On the DUF6314 family protein of Comamonas odontotermitis, the binder covers a surface made largely of β-strands, where hydrophobic side chains lie among polar and charged ones. The binder, a 63-residue miniprotein, meets it mainly with its second helix and a short strand. All structures and binding effects described here are computed, not measured.

Target sequence: MPGAEGIQVTAPRLPDAAADLQAALLRYFSGPWRFTRTMRGADELAIGEAVGEALFQPGDANQLRYQESGQLQLANGERPLSFSRRFNYRMEGDTVRVDFADGLQAGQPYQHYRYNPQQKALLPVQTHLCNLDRYDSRYELLDDTHFDLHTRIEGPHKHYLLHTRYCRLHKMAIPSPGEGVLGIVCGPPHLP

Starting binder, the first lead: MEIEVDEEVVKKVAEEIKDDKQGRQVAFLLMDMAKHTNFDGEPTKEEIQILKRAGEIIIKEDQ

The two are predicted to dock like this:
Amino acid sequence: MPGAEGIQVTAPRLPDAAADLQAALLRYFSGPWRFTRTMRGADELAIGEAVGEALFQPGDANQLRYQESGQLQLANGERPLSFSRRFNYRMEGDTVRVDFADGLQAGQPYQHYRYNPQQKALLPVQTHLCNLDRYDSRYELLDDTHFDLHTRIEGPHKHYLLHTRYCRLHKMAIPSPGEGVLGIVCGPPHLP
Amino acid sequence: MEIEVDEEVVKKVAEEIKDDKQGRQVAFLLMDMAKHTNFDGEPTKEEIQILKRAGEIIIKEDQ
């Protein structure tokens, strides 16, 4: 049986240009995240905010099953709304395909990205069109524990920007009066 | 899956928000989210459906 370092999980790292990008993207996104989301309409008009948690779980080869849940506060609403949604991510070389996994469009394509290692960004391969609306989004991988997702929706009646900030959650040993109990914290992991 | 809502309330909400820039954008956002997002809890399901239906009325009238 290998020693302790043989069972140590490699900490997720930002994908770089020299790496196997498919494996690096899978490792980077895998696991639990906390997010905040702001939603603004035309002229920077606030329309909503959300907080929540997301999880990328292994699926089939090269696939991550994404789920998120949280609380949405609409600008004109009295109380928060609980929500959840699912997507399927498939990493293929330097590209990422995202399909709907919930709702009436389950199984249909949603977004398709290519990773740019210089910008540390997933950039759309093509604009997603739905009727007369254009959906453009990008991921910005800020560091080992943070990424942003920016989404722009433009159409005859729709003009909004969504900005979701993700922070990786990880377990760490937290001393307690009794036994060592694993806590869940947000931010850079404690590296060995 | 849609839930039944009072159509008179929908029409009233549509009238209240059609000239409300923020209210219109909220309704349109909910229409998009309903395609792939699950909302839980009551009366929030009814409220979401009302706003979604109001947005549909406003879009139809704007065309």
């Amino acid at each position: 049986m290998p020693g302790a370092e043989g069972i140590q999980v490699t900490a997720p790292r930002l994908p770089d240009a020299a790496a196997d990008l498919q494996a690096a993207l899978l490792r980077y996104f895998s696991g639990p995240w906390r997010f905040t989301r702001t939603m603004r309409g035309a002229d920077e008009l606030a329309i909503g905010e959300a907080v929540g948690e997301a999880l990328f779980q292994p699926g089939d080869a090269n696939q991550l099953r994404y789920q998120e849940s949280g609380q949405l506060q609409l600008a004109n609403g009295e109380r928060p709304l609980s929500f959840s949604r699912r997507f399927n991510y498939r990493m293929e070389g330097d590209t990422v395909r995202v399909d709907f996994a919930d709702g009436l469009q389950a199984g249909q394509p949603y977004q398709h990205y290519r990773y740019n290692p210089q910008q540390k960004a997933l950039l759309p391969v093509q604009t997603h069109l739905c009727n007369l609306d254009r959906y453009d989004s990008r991921y910005e991988l800020l560091d080992d524990t943070h990424f942003d997702l920016h989404t722009r929706i433009e159409g005859p009646h729709k003009h909004y920007l969504l900005h979701t900030r993700y922070c990786r959650l990880h377990k760490m040993a937290i001393p307690s009066p009794g036994e060592g109990v694993l806590g869940i914290v947000c931010g850079p992991p404690h590296l060995p | 899956m849609e839930i039944e809502v009072d159509e008179e309330v929908v029409k009233k909400v549509a009238e209240e928000i059609k000239d409300d820039k923020q209210g219109r954008q909220v309704a349109f956002l909910l229409m998009d989210m309903a395609k792939h997002t699950n909302f839980d809890g009551e009366p929030t399901k009814e409220e979401i459906q009302i706003l979604k239906r109001a947005g549909e009325i406003i879009i139809k009238e704007d065309q």

Every mutation is in the binder, and the residues it is said to contact belong to the target.

## Position 53

The first variant changes R to E at position 53, in the third helix, where arginine has no steady target contact. With this mutation, predicted binding appears greatly diminished. The complex cannot be modelled reliably, and interface contacts do not explain why.

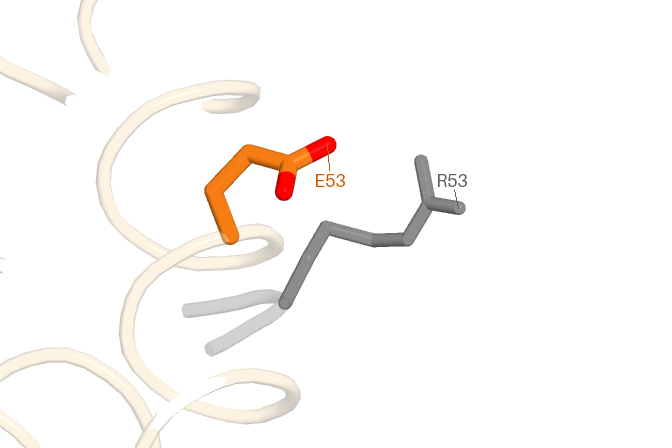
R to E at position 53, with no target residue near enough to draw; close-ups show old side chains in gray, new ones in orange and target residues in blue. Each close-up shows one of several predicted models, with close polar atoms joined by dashes; the discussion ignores those that don't recur across predictions.

## Position 62

Near the binder's end, D62 only grazes the target's H157. Taken alone, D to A at position 62 is predicted to bind far less tightly than the current lead. Its placement becomes uncertain, which so faint a contact hardly explains.

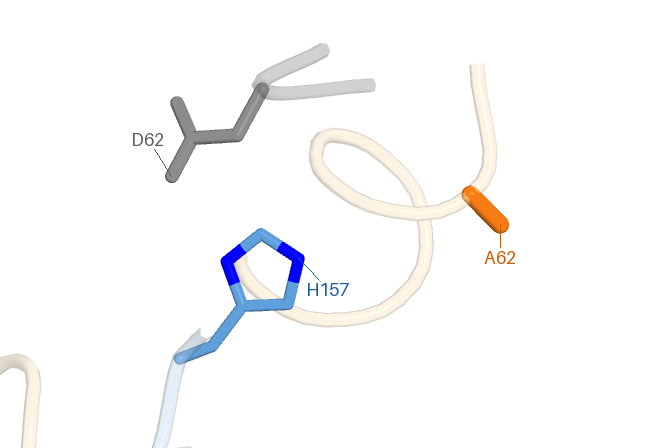
D to A at position 62, laid onto the earlier pose beside target H157.

## Positions 25, 28 and 38

This variant combines Q to N at position 25, F to A at 28 and N to Y at 38. Q25 brushes several target residues, F28 makes a backbone hydrogen bond to Y160, and N38 pairs with the S84 backbone and hydrogen-bonds to D102. Predicted engagement of the target wanes. No dependable pose emerges, and no one mutation can be blamed.

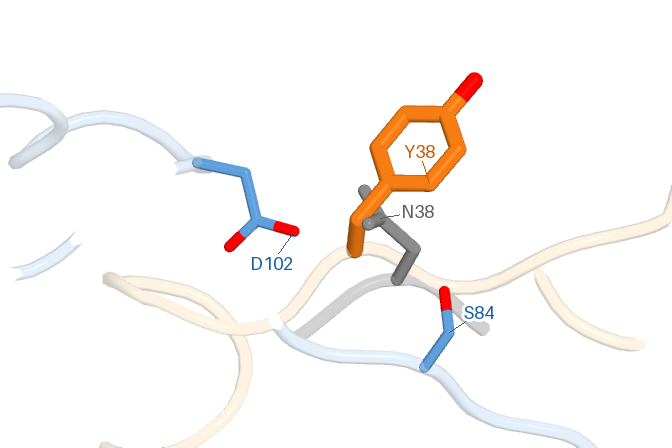
N to Y at position 38, with target S84 and D102.

## Position 22

Q22, in the second helix, lies against L45 and A75 and hydrogen-bonds to the A46 backbone. Relative to the current lead, Q to R at position 22 is predicted to strongly disfavor complex formation. The pose is unresolved; arginine may be too long to preserve that bond.

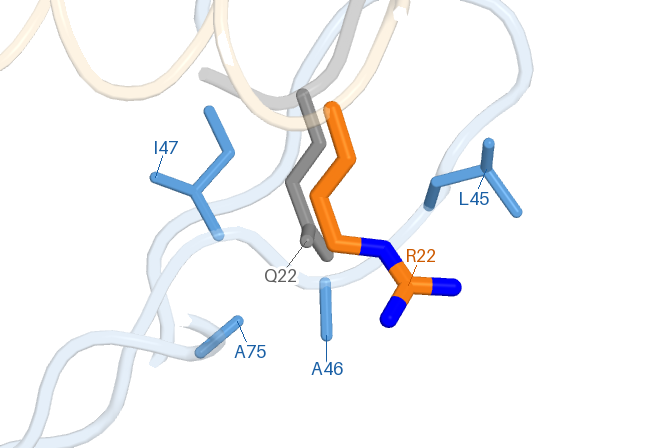
Q to R at position 22, with target L45, A46, I47 and A75.

## Positions 7, 26 and 38

Here the mutations are E to Q at position 7, V to I at 26 and N to S at 38. E7 has no steady partner, V26 rests on I47, L74 and N76, and N38 bonds to S84 and D102. Introduce all three and predicted binding declines. The model offers no trustworthy arrangement, and their separate effects are hidden.

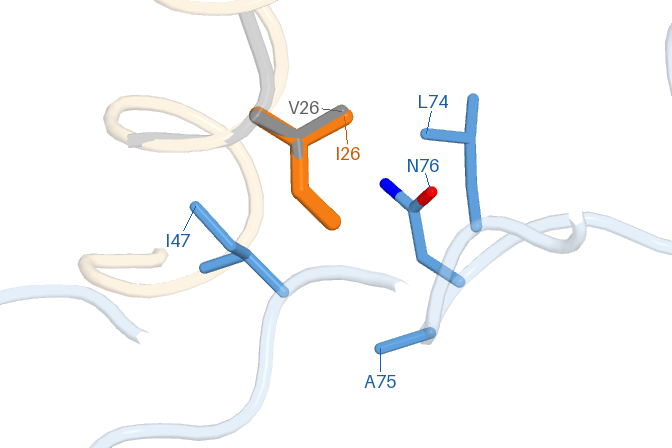
V to I at position 26, with target I47, L74, A75 and N76.

## Position 21

K21 forms a salt bridge with D43 and leans on L45. Our model suggests that K to N at position 21 severely hinders recognition of the target. Docking becomes uncertain, plausibly because asparagine has neither lysine's charge nor its long hydrocarbon stem.

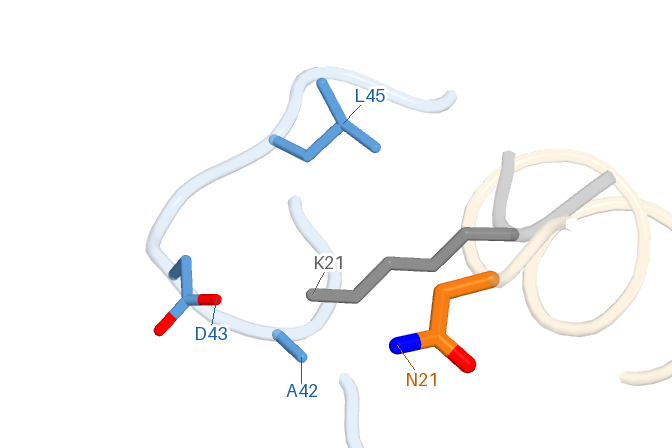
K to N at position 21, with target A42, D43 and L45.

## Positions 29, 30 and 59

This variant changes L to A at position 29, L to E at 30 and I to M at 59. The old residues touch, respectively, M39, I47 and Y160; L74; and H157. With these mutations, predicted binding appears diminished, and no clear pose remains. Stripping two leucines from a hydrophobic face is a likely cause, though none of the changes is isolated.

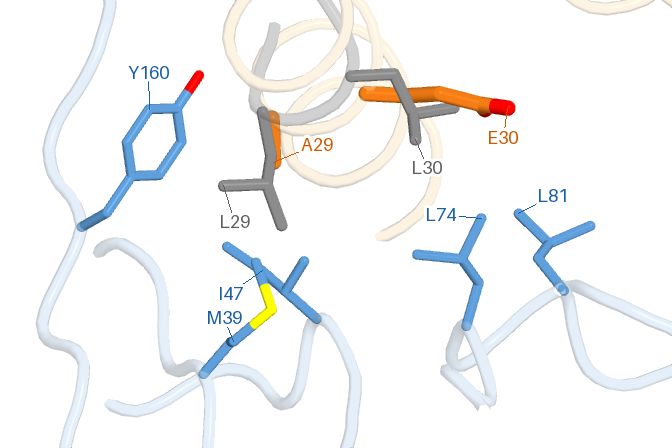
L to A at position 29 and L to E at 30, with target M39, I47, L74, L81 and Y160.

## Positions 25, 32 and 39

Next come Q to H at position 25, D to T at 32 and F to W at 39. Q25 makes only glancing contacts, D32 forms a salt bridge with K158 and a hydrogen bond with Y135, and F39 sits on L72 and F83. The variant is predicted to bind far less tightly than the current lead. Without a reliable structure, lost charge and added bulk are both possible explanations.

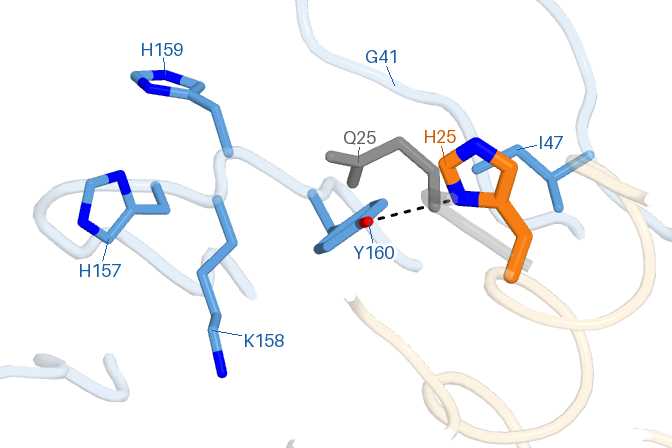
Q to H at position 25, with target G41, I47 and H157 to Y160.

## Position 29

L29 nestles against M39, I47 and Y160 from the middle of the second helix. With L to P at position 29, predicted engagement wanes sharply. No settled complex results. Proline probably distorts the helix and, like alanine earlier, offers less hydrophobic bulk.

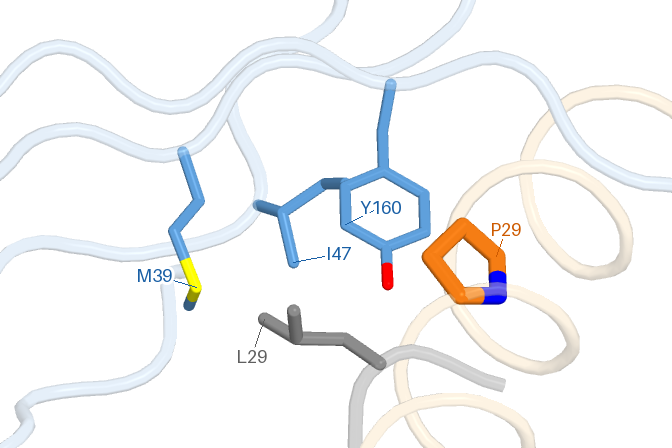
L to P at position 29, with target M39, I47 and Y160.

## Position 26

V to I at position 26 now appears by itself, replacing the valine on I47, L74 and N76. Relative to the current lead, it is predicted to strongly favor complex formation, and it becomes the new lead. Isoleucine keeps the same partners, while binder F39 gains contact with L81. The extra carbon probably fills the site better. The earlier triple variant contained this mutation too, so a group's result can conceal a useful member.

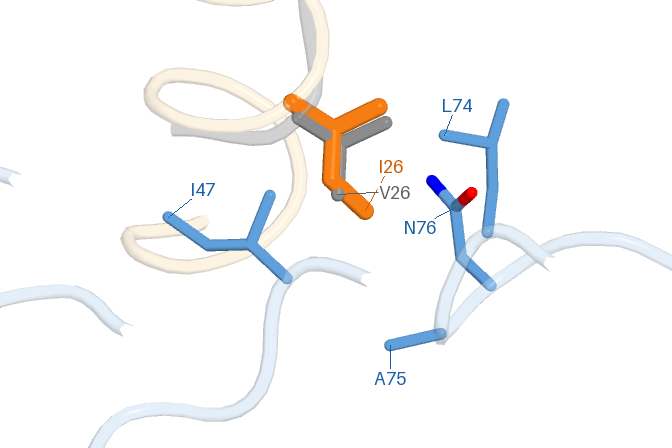
V to I at position 26, with target I47, L74, A75 and N76.

## Position 36

In the current lead, H36 hydrogen-bonds to R85 and touches R85, F87 and F100. Introduce H to N at position 36 and there is essentially no shift in predicted binding, so the lead stands. Asparagine retains only the F100 contact, suggesting that the others contribute little.

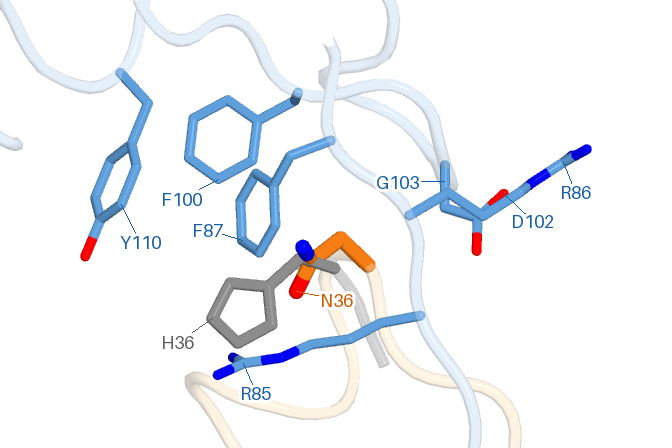
H to N at position 36, with target residues including R85, F87 and F100.

## Position 17

I17, in the first helix, has no lasting contact with the target. Our model suggests that I to Y at position 17 greatly hinders recognition. The binder's placement is doubtful; contacts give no reason, though tyrosine might disturb the binder's own packing.

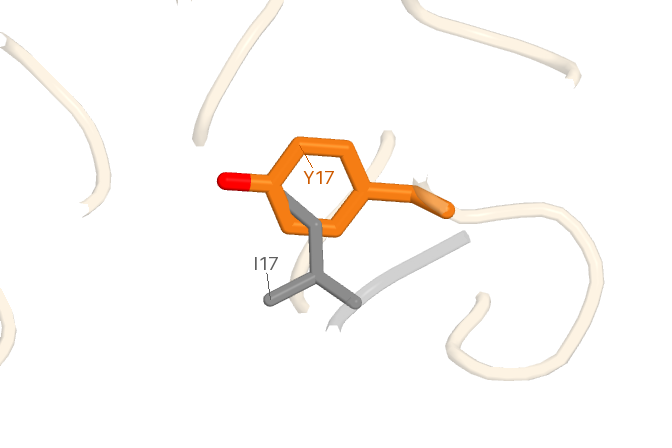
I to Y at position 17, with no target residue near enough to draw.

## Positions 38, 40 and 59

This variant joins N to S at position 38, D to H at 40 and I to E at 59. N38 and D40 pair with the backbones of S84 and S82, N38 also bonds to D102, and I59 touches H157. With these mutations, predicted binding appears enhanced, and all three are carried forward.

Both backbone pairings survive. S38 gives up D102, E59 still touches H157, and H40 spreads across S82, F83 and S84, adding a hydrogen bond to S84. Target Y160 gains backbone hydrogen bonds from binder Q25 and L29 while losing a bond to binder D32. The histidine's wider contact may help, but the credit belongs to the group.

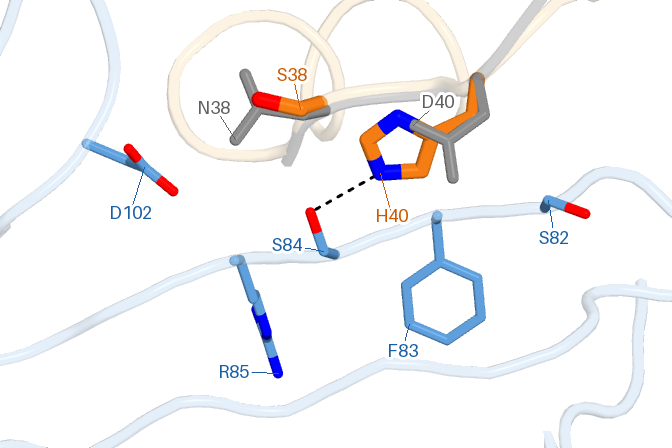
D to H at position 40 and N to S at 38, with target S82 to R85 and D102.

## Position 32

D32 lies against K158 and forms a salt bridge with it. Taken alone, D to V at position 32 is predicted to bind far less tightly than the current lead. The pose is no longer dependable. Valine, like the earlier threonine, lacks the negative charge, which suggests that the bridge matters.

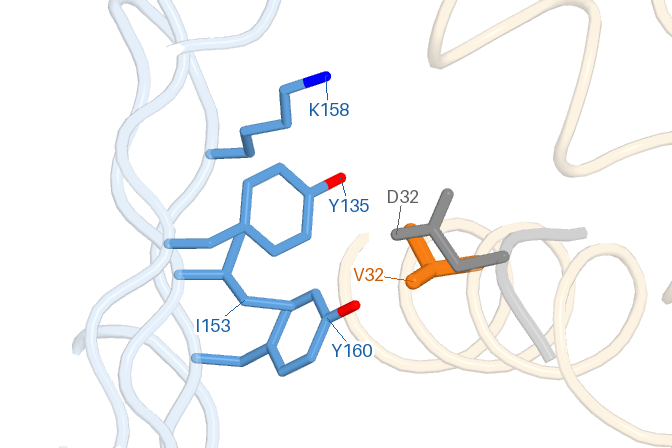
D to V at position 32, with target Y135, I153, K158 and Y160.

## Position 30

L30 rests on the target's L74. With L to I at position 30, predicted engagement intensifies, and this variant takes the lead. Isoleucine still touches L74, but contacts shift nearby: binder F39 gains L72, binder T44 replaces P43 against L81, and binder E47 replaces E42 in a salt bridge with R79. The different branching may reseat the binder while preserving the hydrophobic character that glutamate lacked.

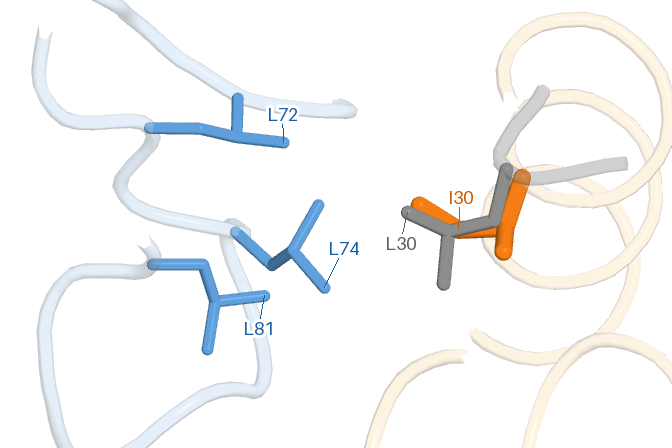
L to I at position 30, with target L72, L74 and L81.

## Position 35

K35 sits near the target's K158, a like charge. Relative to the current lead, K to E at position 35 leaves predicted complex formation about the same and is not kept. Glutamate only skims Q105 and forms no salt bridge, so the apparent repulsion probably costs little.

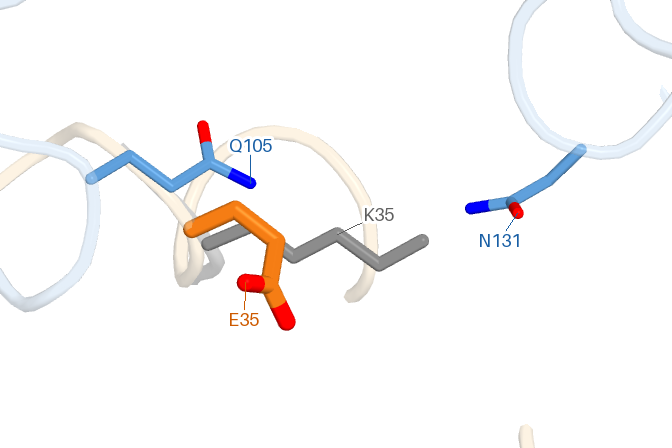
K to E at position 35, with target Q105 and N131.

## Positions 2, 17 and 21

The mutations are E to N at position 2, I to Y at 17 and K to L at 21. Of the old residues, only K21 steadily contacts the target, at D43 and L45. Introduce these and predicted binding declines steeply, with no credible pose. Either the tyrosine, unfavorable alone earlier, or the lost salt bridge could account for this.

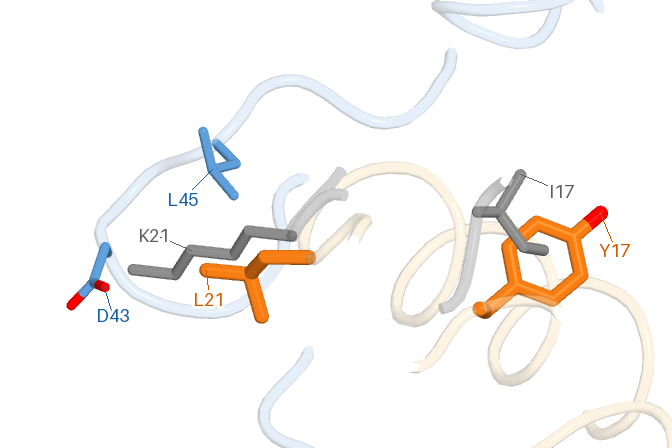
K to L at position 21 and I to Y at 17, with target D43 and L45.

## Position 25

Q25 now hydrogen-bonds to the A42 backbone and makes a backbone hydrogen bond with Y160. Our model suggests that Q to K at position 25 severely hinders recognition. The complex is poorly defined. Glutamine's reach and neutral amide may both matter, since the asparagine and histidine variants also fared worse, albeit alongside other mutations.

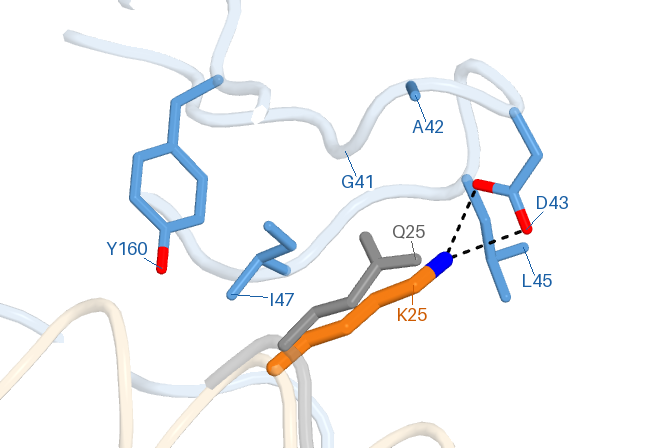
Q to K at position 25, with target residues including A42, D43 and Y160.

## What the target asks of a binder

The best design carries I26, I30, S38, H40 and E59. It is predicted to bind far better than the starting binder, with a confidently modelled interface.

Final sequence: MEIEVDEEVVKKVAEEIKDDKQGRQIAFLIMDMAKHTSFHGEPTKEEIQILKRAGEIIEKEDQ

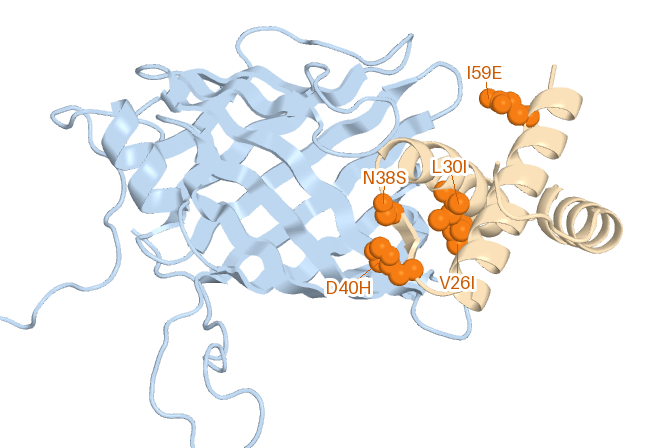
The final complex, with the target pale blue, the binder pale orange and the changed side chains as orange spheres.

The predictions favor a hydrophobic face on the binder's second helix: isoleucine at 26 and 30 and leucine at 29, covering the target's M39, I47, L74 and Y160, with binder M33 and F39 against L72. Around this face, they favor lysine at 21 for target D43, aspartate at 32 for K158, and glutamine at 22 and 25 for the target backbone. Binder positions 38 and 40 pair with the target strand at S84 and S82, where serine and histidine serve as part of a favorable group. Positions 35 and 36 tolerate the substitutions tried.

The predictions argue against removing the salt bridges at 21 and 32, replacing either glutamine with a long positive side chain, or putting proline in the binding helix. They also call for care at positions 17, 53 and 62, where single mutations prove costly despite little or no contact with the target.